Student: The target is the bacterial growth inhibitor PemK: MRGDLVTIAMQGDFGKPRPALVIQANQFNEHGTVTLLPITSTLVAAPLMRVTVQPNAENGLQKPSQVMVDKTMTVKRSKVGPAFGQIDANTLVEVERCLAVFLGVAK

The starting antibody Fv, numbered sequentially along each chain, is: VH: QVQLVQSGAEVKKPGASVKVSCKAFGYTFTDYTIHWVRQAPGQGLEWVGWIRPVLGLTNYAQKFQGRVTMTRDTSISTAYMELSRLRSDDTAVYYCARALYLESPFDIWGQGTMVTVSS VL: DIQMTQSPSSVSASVGDRVTIACRASESIDDNLNWYQQRPGKAPQLLIYAASNLQSGVPSRFSGSGSGTDFTLTINSLQPEDFATYYCQQNSILLATFGGGTKLEIK

This is the structural model for those sequences.
Amino acid sequence: MRGDLVTIAMQGDFGKPRPALVIQANQFNEHGTVTLLPITSTLVAAPLMRVTVQPNAENGLQKPSQVMVDKTMTVKRSKVGPAFGQIDANTLVEVERCLAVFLGVAK
Amino acid sequence: QVQLVQSGAEVKKPGASVKVSCKAFGYTFTDYTIHWVRQAPGQGLEWVGWIRPVLGLTNYAQKFQGRVTMTRDTSISTAYMELSRLRSDDTAVYYCARALYLESPFDIWGQGTMVTVSS
Amino acid sequence: DIQMTQSPSSVSASVGDRVTIACRASESIDDNLNWYQQRPGKAPQLLIYAASNLQSGVPSRFSGSGSGTDFTLTINSLQPEDFATYYCQQNSILLATFGGGTKLEIK
Repeated sequence: MRGDLVTIAMQGDFGKPRPALVIQANQFNEHGTVTLLPITSTLVAAPLMRVTVQPNAENGLQKPSQVMVDKTMTVKRSKVGPAFGQIDANTLVEVERCLAVFLGVAK
Repeated sequence: QVQLVQSGAEVKKPGASVKVSCKAFGYTFTDYTIHWVRQAPGQGLEWVGWIRPVLGLTNYAQKFQGRVTMTRDTSISTAYMELSRLRSDDTAVYYCARALYLESPFDIWGQGTMVTVSS
Repeated sequence: DIQMTQSPSSVSASVGDRVTIACRASESIDDNLNWYQQRPGKAPQLLIYAASNLQSGVPSRFSGSGSGTDFTLTINSLQPEDFATYYCQQNSILLATFGGGTKLEIK
């Protein structure tokens, strides 16, 4: 679902899973692909392209991390693991705002 | 004082279900993931799955998908594992263990619950 | 899924000996490798996490090394209480996998 934190398989089914944020609207949950933003623990100062998330029990992240707004990807649903957490509403709004600016949708 | 205390031994017939409990003491239950691991007599450790108590999210090893259900009751700091359609090769000691993050080590283990499946 | 291969399956050694146990992952797991000790009839106990860090209360005669795919547990100057079974484990967001175990016996 939108706002879920999931794992994605990098290079086949057996690679180390990487965390990602589901940004696909819930009305497309039956679609064969999932659109998401990867999450990294390599922190950089990049306003609008990175949104920092502190770890907590609900999001399930291990350490301070950033949502990579500039790295939108679409993967087959079969490459997406189960949700392990959920991002808070305020952070999701910030990600959405940054994504709209990055994609040139917002003025 | 930080500990996980599991329910007692169970004897079941093939085709039945078993539900093992794991009660947490001495820490904030919803901060930690609970993993379930089993060990058949004389064999190694086999991971069954995890539950994240805060939201109740779960993930199961493929071998157990469709037969295992993990739940929790946060009001009593207790996790549960239910295994259905039992077979004789499900005879094992079932452990719960906690981990702070999903990639964290299992630092506290329950004492184990022996489940014996025999006709 | 990542396979963990542990060798040897058993070792006979004397008190005071140095023992090395190997663990190999089927693909790189960086340093996400833990070691557990299990005495007969007891639950496993964490010894080493993140390949090389000793858990609190673990004697300094235990050490871990490795990264990527090849890892070792070393016990210097074996004591009577060290005769047990040892398991390596990789732990990812998606799943955990144990090695087959190494039983350490008194010679």

Tutor: Every structure here, like every gain, loss or lack of change in binding, is computed rather than measured.

Student: What does the first candidate, heavy L55S, do?

Tutor: Predicted binding is sharply reduced. Heavy L55, in CDR-H2, only grazes target E58 and Q86, yet with a small, polar serine there the antibody cannot be placed reliably. Such faint contacts don't explain the loss, though leucine may help shape the loop. The starting design remains the parent, the best so far on which each candidate is built.

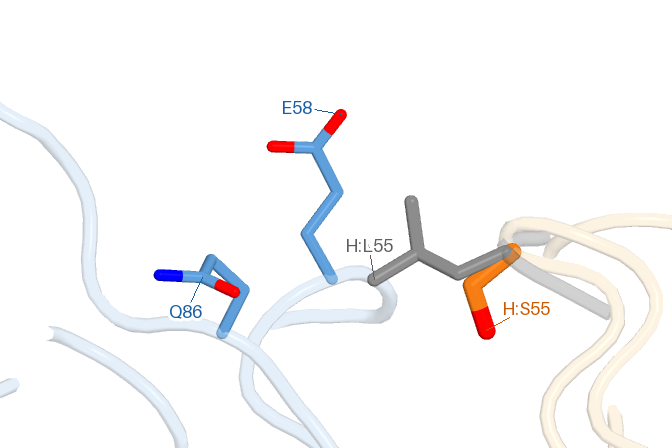
Heavy L55S beside target E58 and Q86, with the old side chain gray, the new one orange and target residues blue. Throughout, dashed lines are the polar contacts of just the one model drawn; the text goes by what most predictions agree on, which may be fewer bonds.

Student: What about its neighbor, heavy V54I?

Tutor: That leaves predicted binding essentially unchanged. Valine rests against target A57 and E58, while the slightly larger isoleucine keeps only E58. Both are branched and hydrophobic, which may be why the replacement is tolerated. The parent keeps valine.

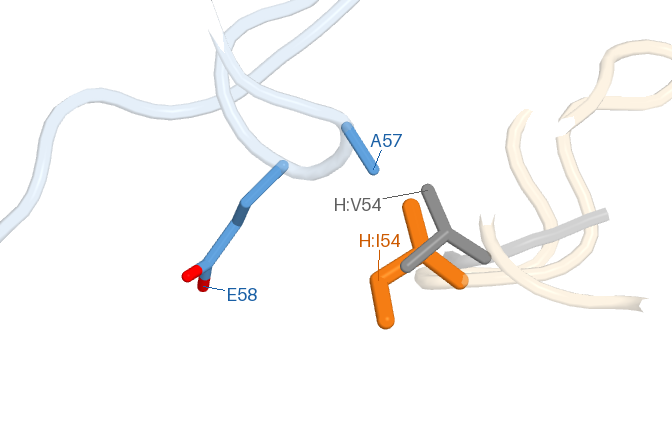
Heavy V54I with target A57 and E58.

Student: How does heavy R52N/Y101I/E103Q fare together with light L95P?

Tutor: Predicted binding is greatly reduced. In the parent, heavy R52 hydrogen-bonds to the backbone of target A57 and F84, heavy Y101 lies against target L61 and Q62, and heavy E103 also meets that Q62. Light L95 has no stable contact. The candidate has no dependable binding geometry and is dropped, and this result alone cannot single out a cause.

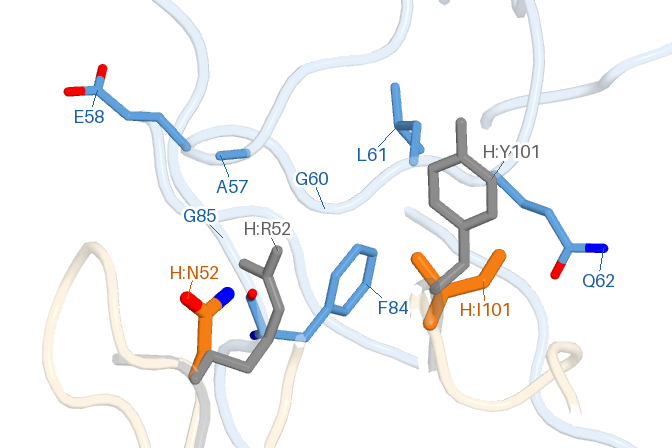
Heavy R52N/Y101I laid onto the parent's pose, near target A57, L61, Q62 and F84.

Student: And heavy L57I/T58I/Y101T/S104E?

Tutor: This candidate is discarded, with predicted binding much reduced. Heavy L57 normally covers target A83, F84 and G85, and heavy Y101 sits on target L61 and Q62. Heavy T58 and S104 just brush target P82 and Q62, respectively. Disturbed packing is a plausible cause, but the new complex is too uncertain to show it.

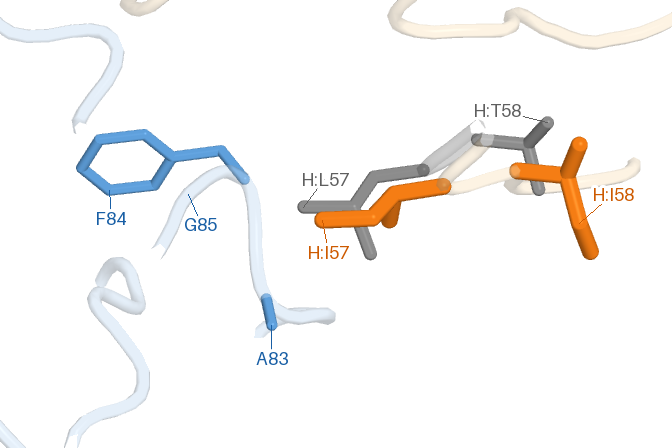
Heavy L57I/T58I with target A83, F84 and G85.

Student: What happens with heavy V54W?

Tutor: Predicted binding is reduced by a wide margin, and no clear docking arrangement emerges. The spot beside target A57 and E58 accepts valine or isoleucine, so tryptophan's large ring system is probably too bulky for it. Valine stays.

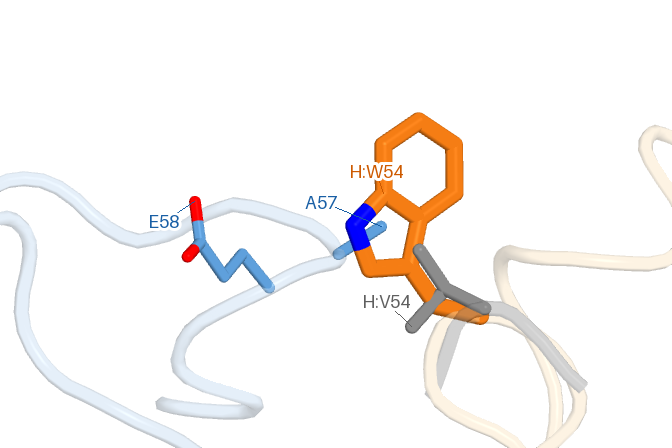
Heavy V54W beside target A57 and E58.

Student: Suppose heavy L55W/T58D/E103D is combined with light D30N?

Tutor: The combination has strongly reduced predicted binding and is not kept. Light D30, in CDR-L1, loses the charge behind its salt bridge to target K16, while the heavy replacements alter side chains near target E58, Q86, P82 and Q62. With no trustworthy placement and everything changed together, their effects can't be separated.

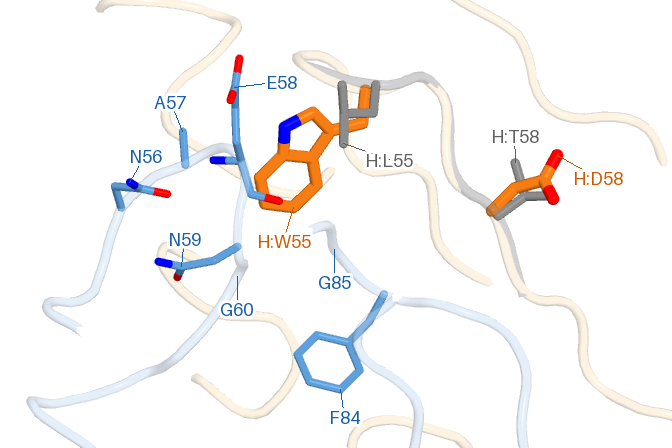
Heavy L55W/T58D laid onto the parent's pose, near target N56 through G60, F84 and G85.

Student: What does light D30Q do by itself?

Tutor: Predicted binding is about the same. Neutral glutamine gives up the salt bridge to target K16 and finds no lasting partner, while light L94 gains contact with target T7. Either the bridge contributes little, as is common for exposed charge pairs, or the new packing offsets its loss. The parent retains aspartate.

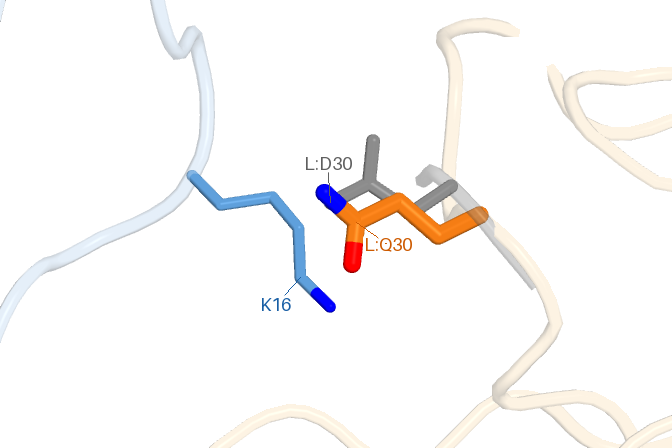
Light D30Q with target K16.

Student: And light E27D, in the same loop?

Tutor: There is no real change in predicted binding, so it isn't adopted. Glutamate lies against target F14, whereas aspartate, with the same charge and a shorter reach, only skims target G15. The contact with F14 therefore seems dispensable.

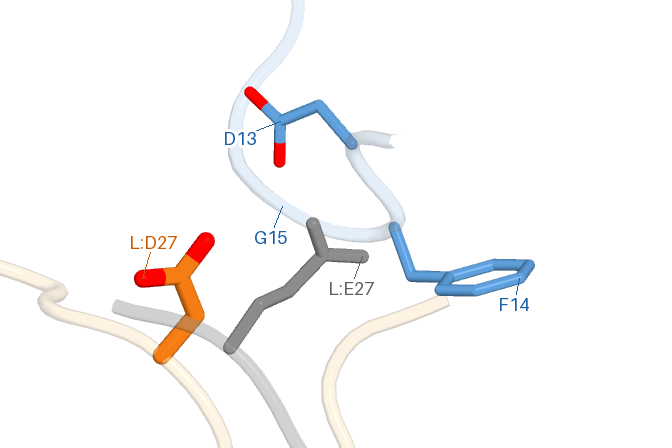
Light E27D near target D13, F14 and G15.

Student: What if heavy R52N is made alone?

Tutor: Predicted binding is severely reduced, with no convincing fit to the target. Arginine donates hydrogen bonds to the backbone of target A57 and F84, linking two separate stretches of the chain, and asparagine is probably too short to do that. This replacement could account for the loss in the earlier combination containing it, though that doesn't clear its companions. Arginine stays.

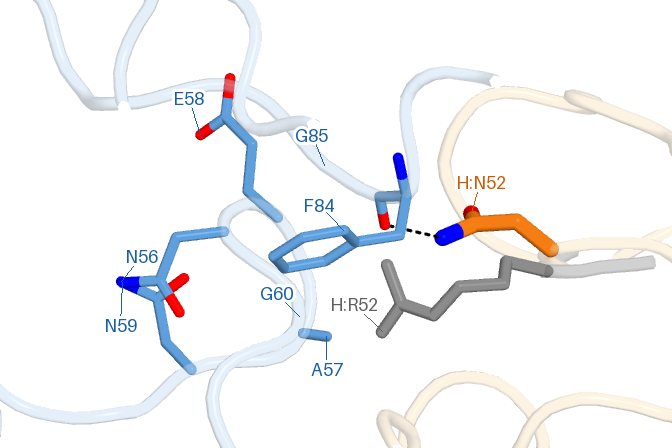
Heavy R52N with target N56 through G60, F84 and G85.

Student: How about heavy L55Y?

Tutor: Tyrosine leaves predicted binding greatly reduced and the antibody's position unresolved, so leucine is retained. Both a smaller polar residue and a larger aromatic one now do poorly here. Leucine's slight touch on target E58 and Q86 explains neither result, but its shape and hydrophobicity may support CDR-H2.

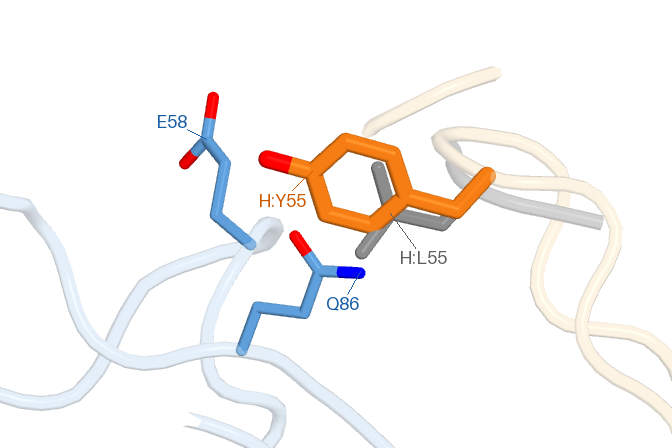
Heavy L55Y beside target E58 and Q86.

Student: What comes of heavy Y101R, in CDR-H3?

Tutor: Predicted binding is greatly improved, and this becomes the parent. Tyrosine rested on target L61 and Q62. Arginine keeps those contacts, extends to target N56 and G60, and hydrogen-bonds to the backbone of N56 and L61. Its long, flexible side chain ends in hydrogen-bond donors, which likely suit the loop's backbone carbonyls. Elsewhere, heavy S104 gains a hydrogen bond to target Q62, and heavy V54 loses contact with target A57.

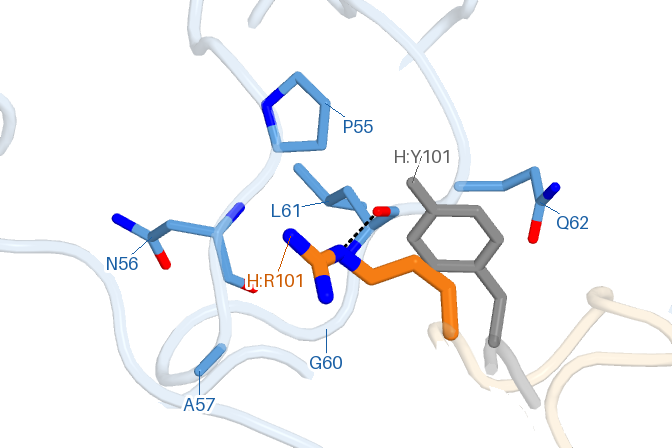
Heavy Y101R with target P55, N56, A57, G60, L61 and Q62.

Student: On that parent, what does light N91D do?

Tutor: Predicted binding is effectively unchanged. Neither asparagine nor aspartate at this CDR-L3 position touches the target consistently, so the added charge has no evident partner there. It isn't carried forward.

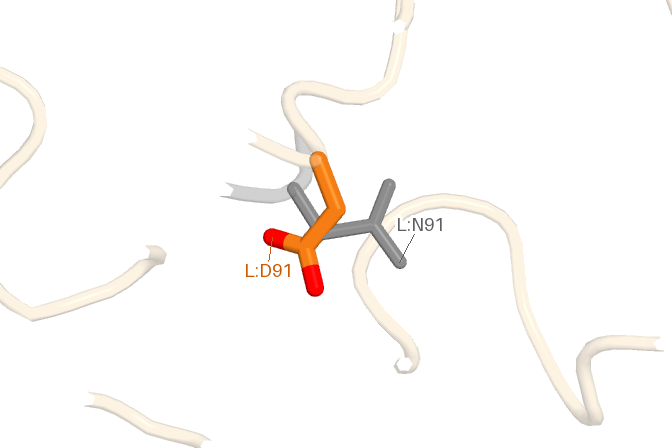
Light N91D, with no target residue close enough to draw.

Student: And light N32Q?

Tutor: Predicted binding holds about level. Asparagine has no steady contact, while the longer glutamine reaches target K16 and forms a hydrogen bond. That bond may only repay the cost of shedding water and fixing a flexible side chain. The parent stays as it is.

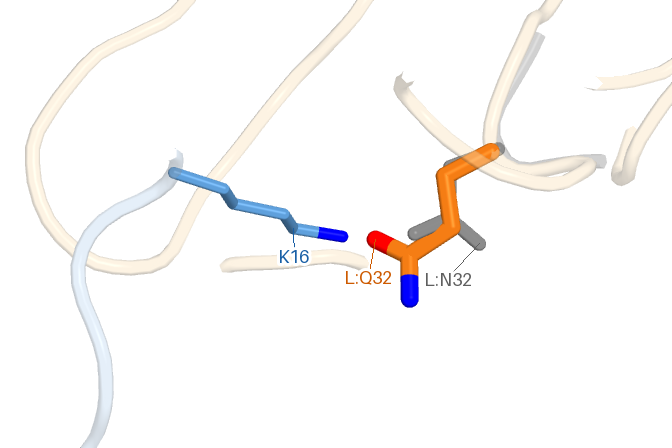
Light N32Q with target K16.

Student: What about light I93L?

Tutor: It makes little difference to predicted binding. In this parent, isoleucine in CDR-L3 nestles against target T7, P19 and F84. Leucine keeps T7 and P19 but lets go of F84, and its similar hydrophobic bulk is perhaps enough. Isoleucine is kept.

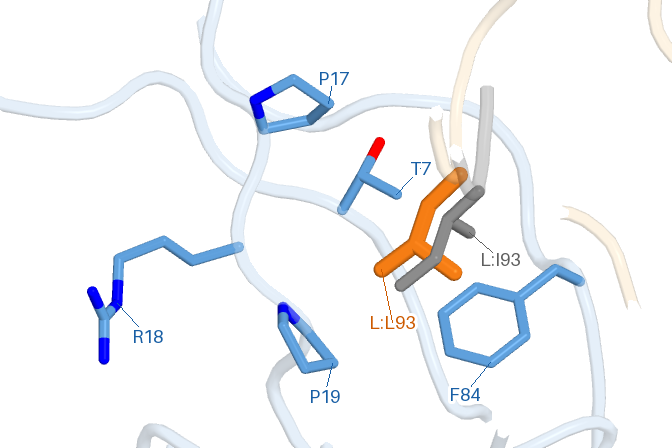
Light I93L among target T7, P17, R18, P19 and F84.

Student: How does heavy L100K/L102V do with light S92D/L95T?

Tutor: Predicted binding is improved, and all four replacements enter the parent. Heavy V102 preserves leucine's contact with target F84 and adds a backbone-to-backbone hydrogen bond with target G60, possibly because a smaller side chain lets the loops approach. Light D92 settles against target K16 and P17, where serine only grazed P17, and its negative charge may suit the nearby lysine. Heavy position 100 and light position 95 have no stable target contact before or after. No single replacement can take the credit.

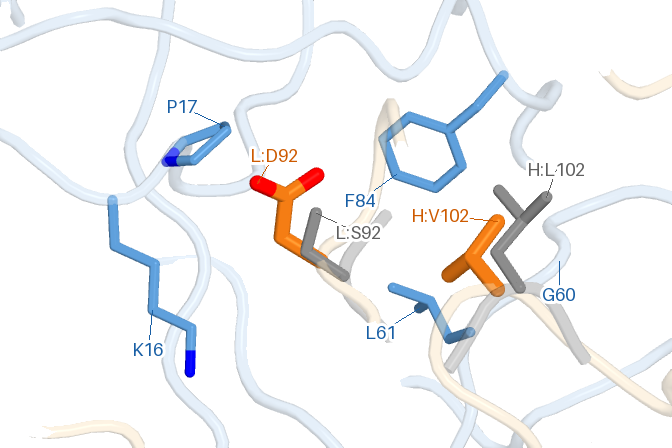
Heavy L102V and light S92D with target K16, P17, G60, L61 and F84.

Student: What is the effect of heavy A99Q?

Tutor: It gives improved predicted binding and becomes the new parent. Neither alanine nor glutamine at this CDR-H3 position steadily touches the target. Elsewhere, heavy V102 gains packing against target G60, and light L94 loses target P17. Glutamine may adjust how the loop sits, but the contacts don't establish the reason.

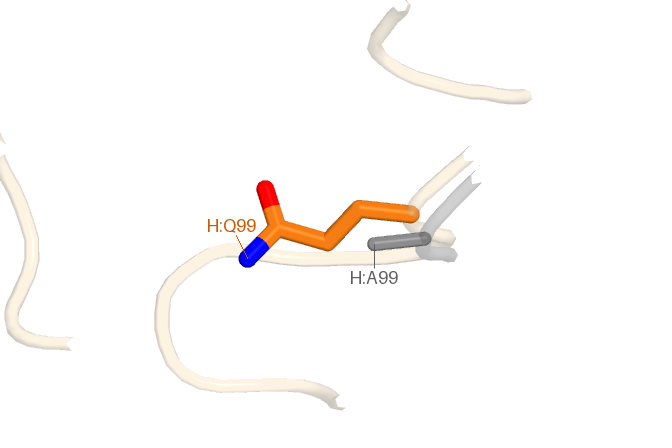
Heavy A99Q, with no target residue near enough to show.

Student: And light I93V?

Tutor: Predicted binding is reduced. Isoleucine now spans target T7, R18, P19 and F84, while valine, one carbon smaller, reaches only T7 and F84. Since leucine was tolerated in an earlier parent and kept target P19, enough bulk to reach that proline seems to matter. Isoleucine remains.

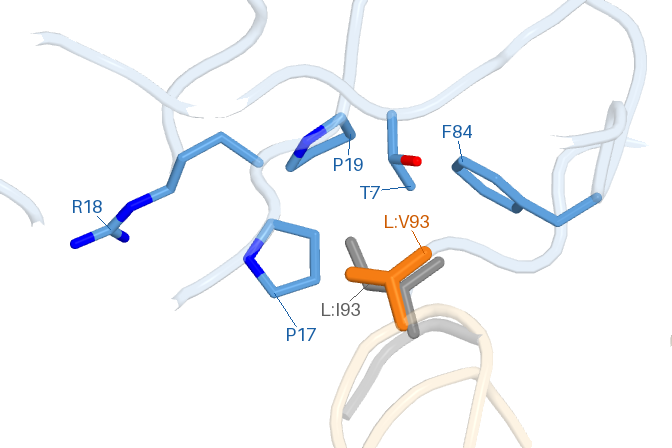
Light I93V among target T7, P17, R18, P19 and F84.

Student: What about heavy R52N/L57Y/R101L with light D30S?

Tutor: Predicted binding is drastically reduced, and the candidate, lacking a credible bound arrangement, is set aside. It removes heavy R52, which bonds to the target backbone, and heavy R101, which lies along target N56 and G60 through Q62. It also puts a larger ring at the position covering target A83 through G85 and removes the charge paired with target K16. Heavy R52N was very damaging alone, so it may suffice to explain this.

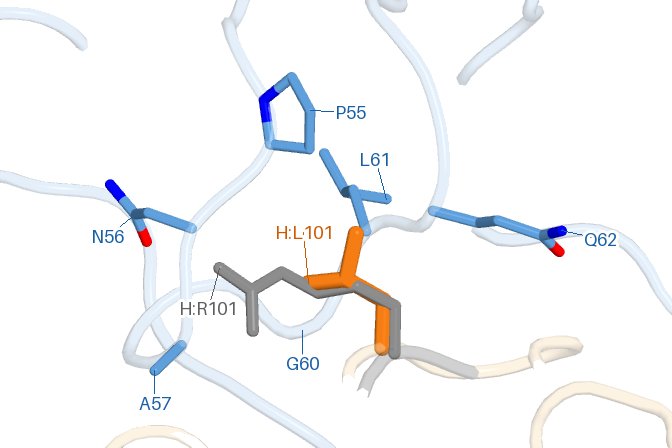
Heavy R101L with target P55, N56, A57, G60, L61 and Q62.

Student: Which design is best overall?

Tutor: It is the parent carrying heavy A99Q/L100K/Y101R/L102V and light S92D/L95T. Its predicted binding is greatly improved over the start, and its interface is modelled with confidence.

Its sequence is: VH: QVQLVQSGAEVKKPGASVKVSCKAFGYTFTDYTIHWVRQAPGQGLEWVGWIRPVLGLTNYAQKFQGRVTMTRDTSISTAYMELSRLRSDDTAVYYCARQKRVESPFDIWGQGTMVTVSS VL: DIQMTQSPSSVSASVGDRVTIACRASESIDDNLNWYQQRPGKAPQLLIYAASNLQSGVPSRFSGSGSGTDFTLTINSLQPEDFATYYCQQNDILTATFGGGTKLEIK

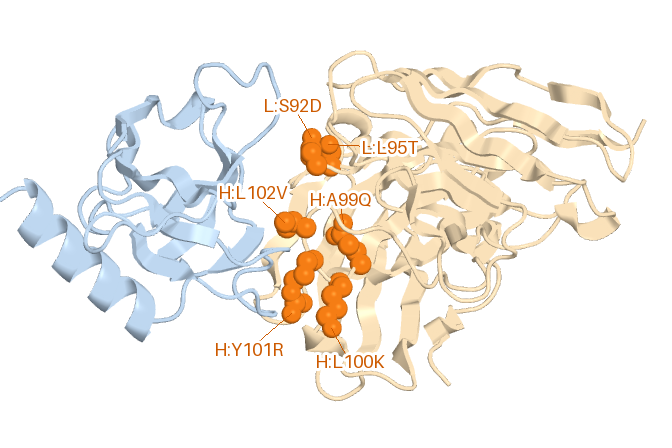
The whole final complex, with the target pale blue, the antibody pale orange and side chains that differ from the start as orange spheres.

Student: So what does PemK want from a binder?

Tutor: The predictions favor arginine at heavy positions 52 and 101. Heavy R52 bonds to the backbone of target A57 and F84. Heavy R101 lies along target N56, G60, L61 and Q62, although its earlier hydrogen bonds are absent from the final model. Beside it, heavy V102 bonds through its backbone to target G60, and heavy S104 bonds to target Q62. Glutamine is favored at heavy 99, apparently for an indirect reason.

They also favor hydrophobic cover around target F84, supplied by heavy W50, L57 and V102 and light I93, with light L94 on target T7 and P82. Light D30 pairs with target K16, but single polar replacements in CDR-L1 make little difference.

For predicted binding, avoid shortening heavy R52 to asparagine, trading heavy L55 for serine or tyrosine, putting tryptophan at heavy 54 where valine or isoleucine fits, or trimming light I93 to valine.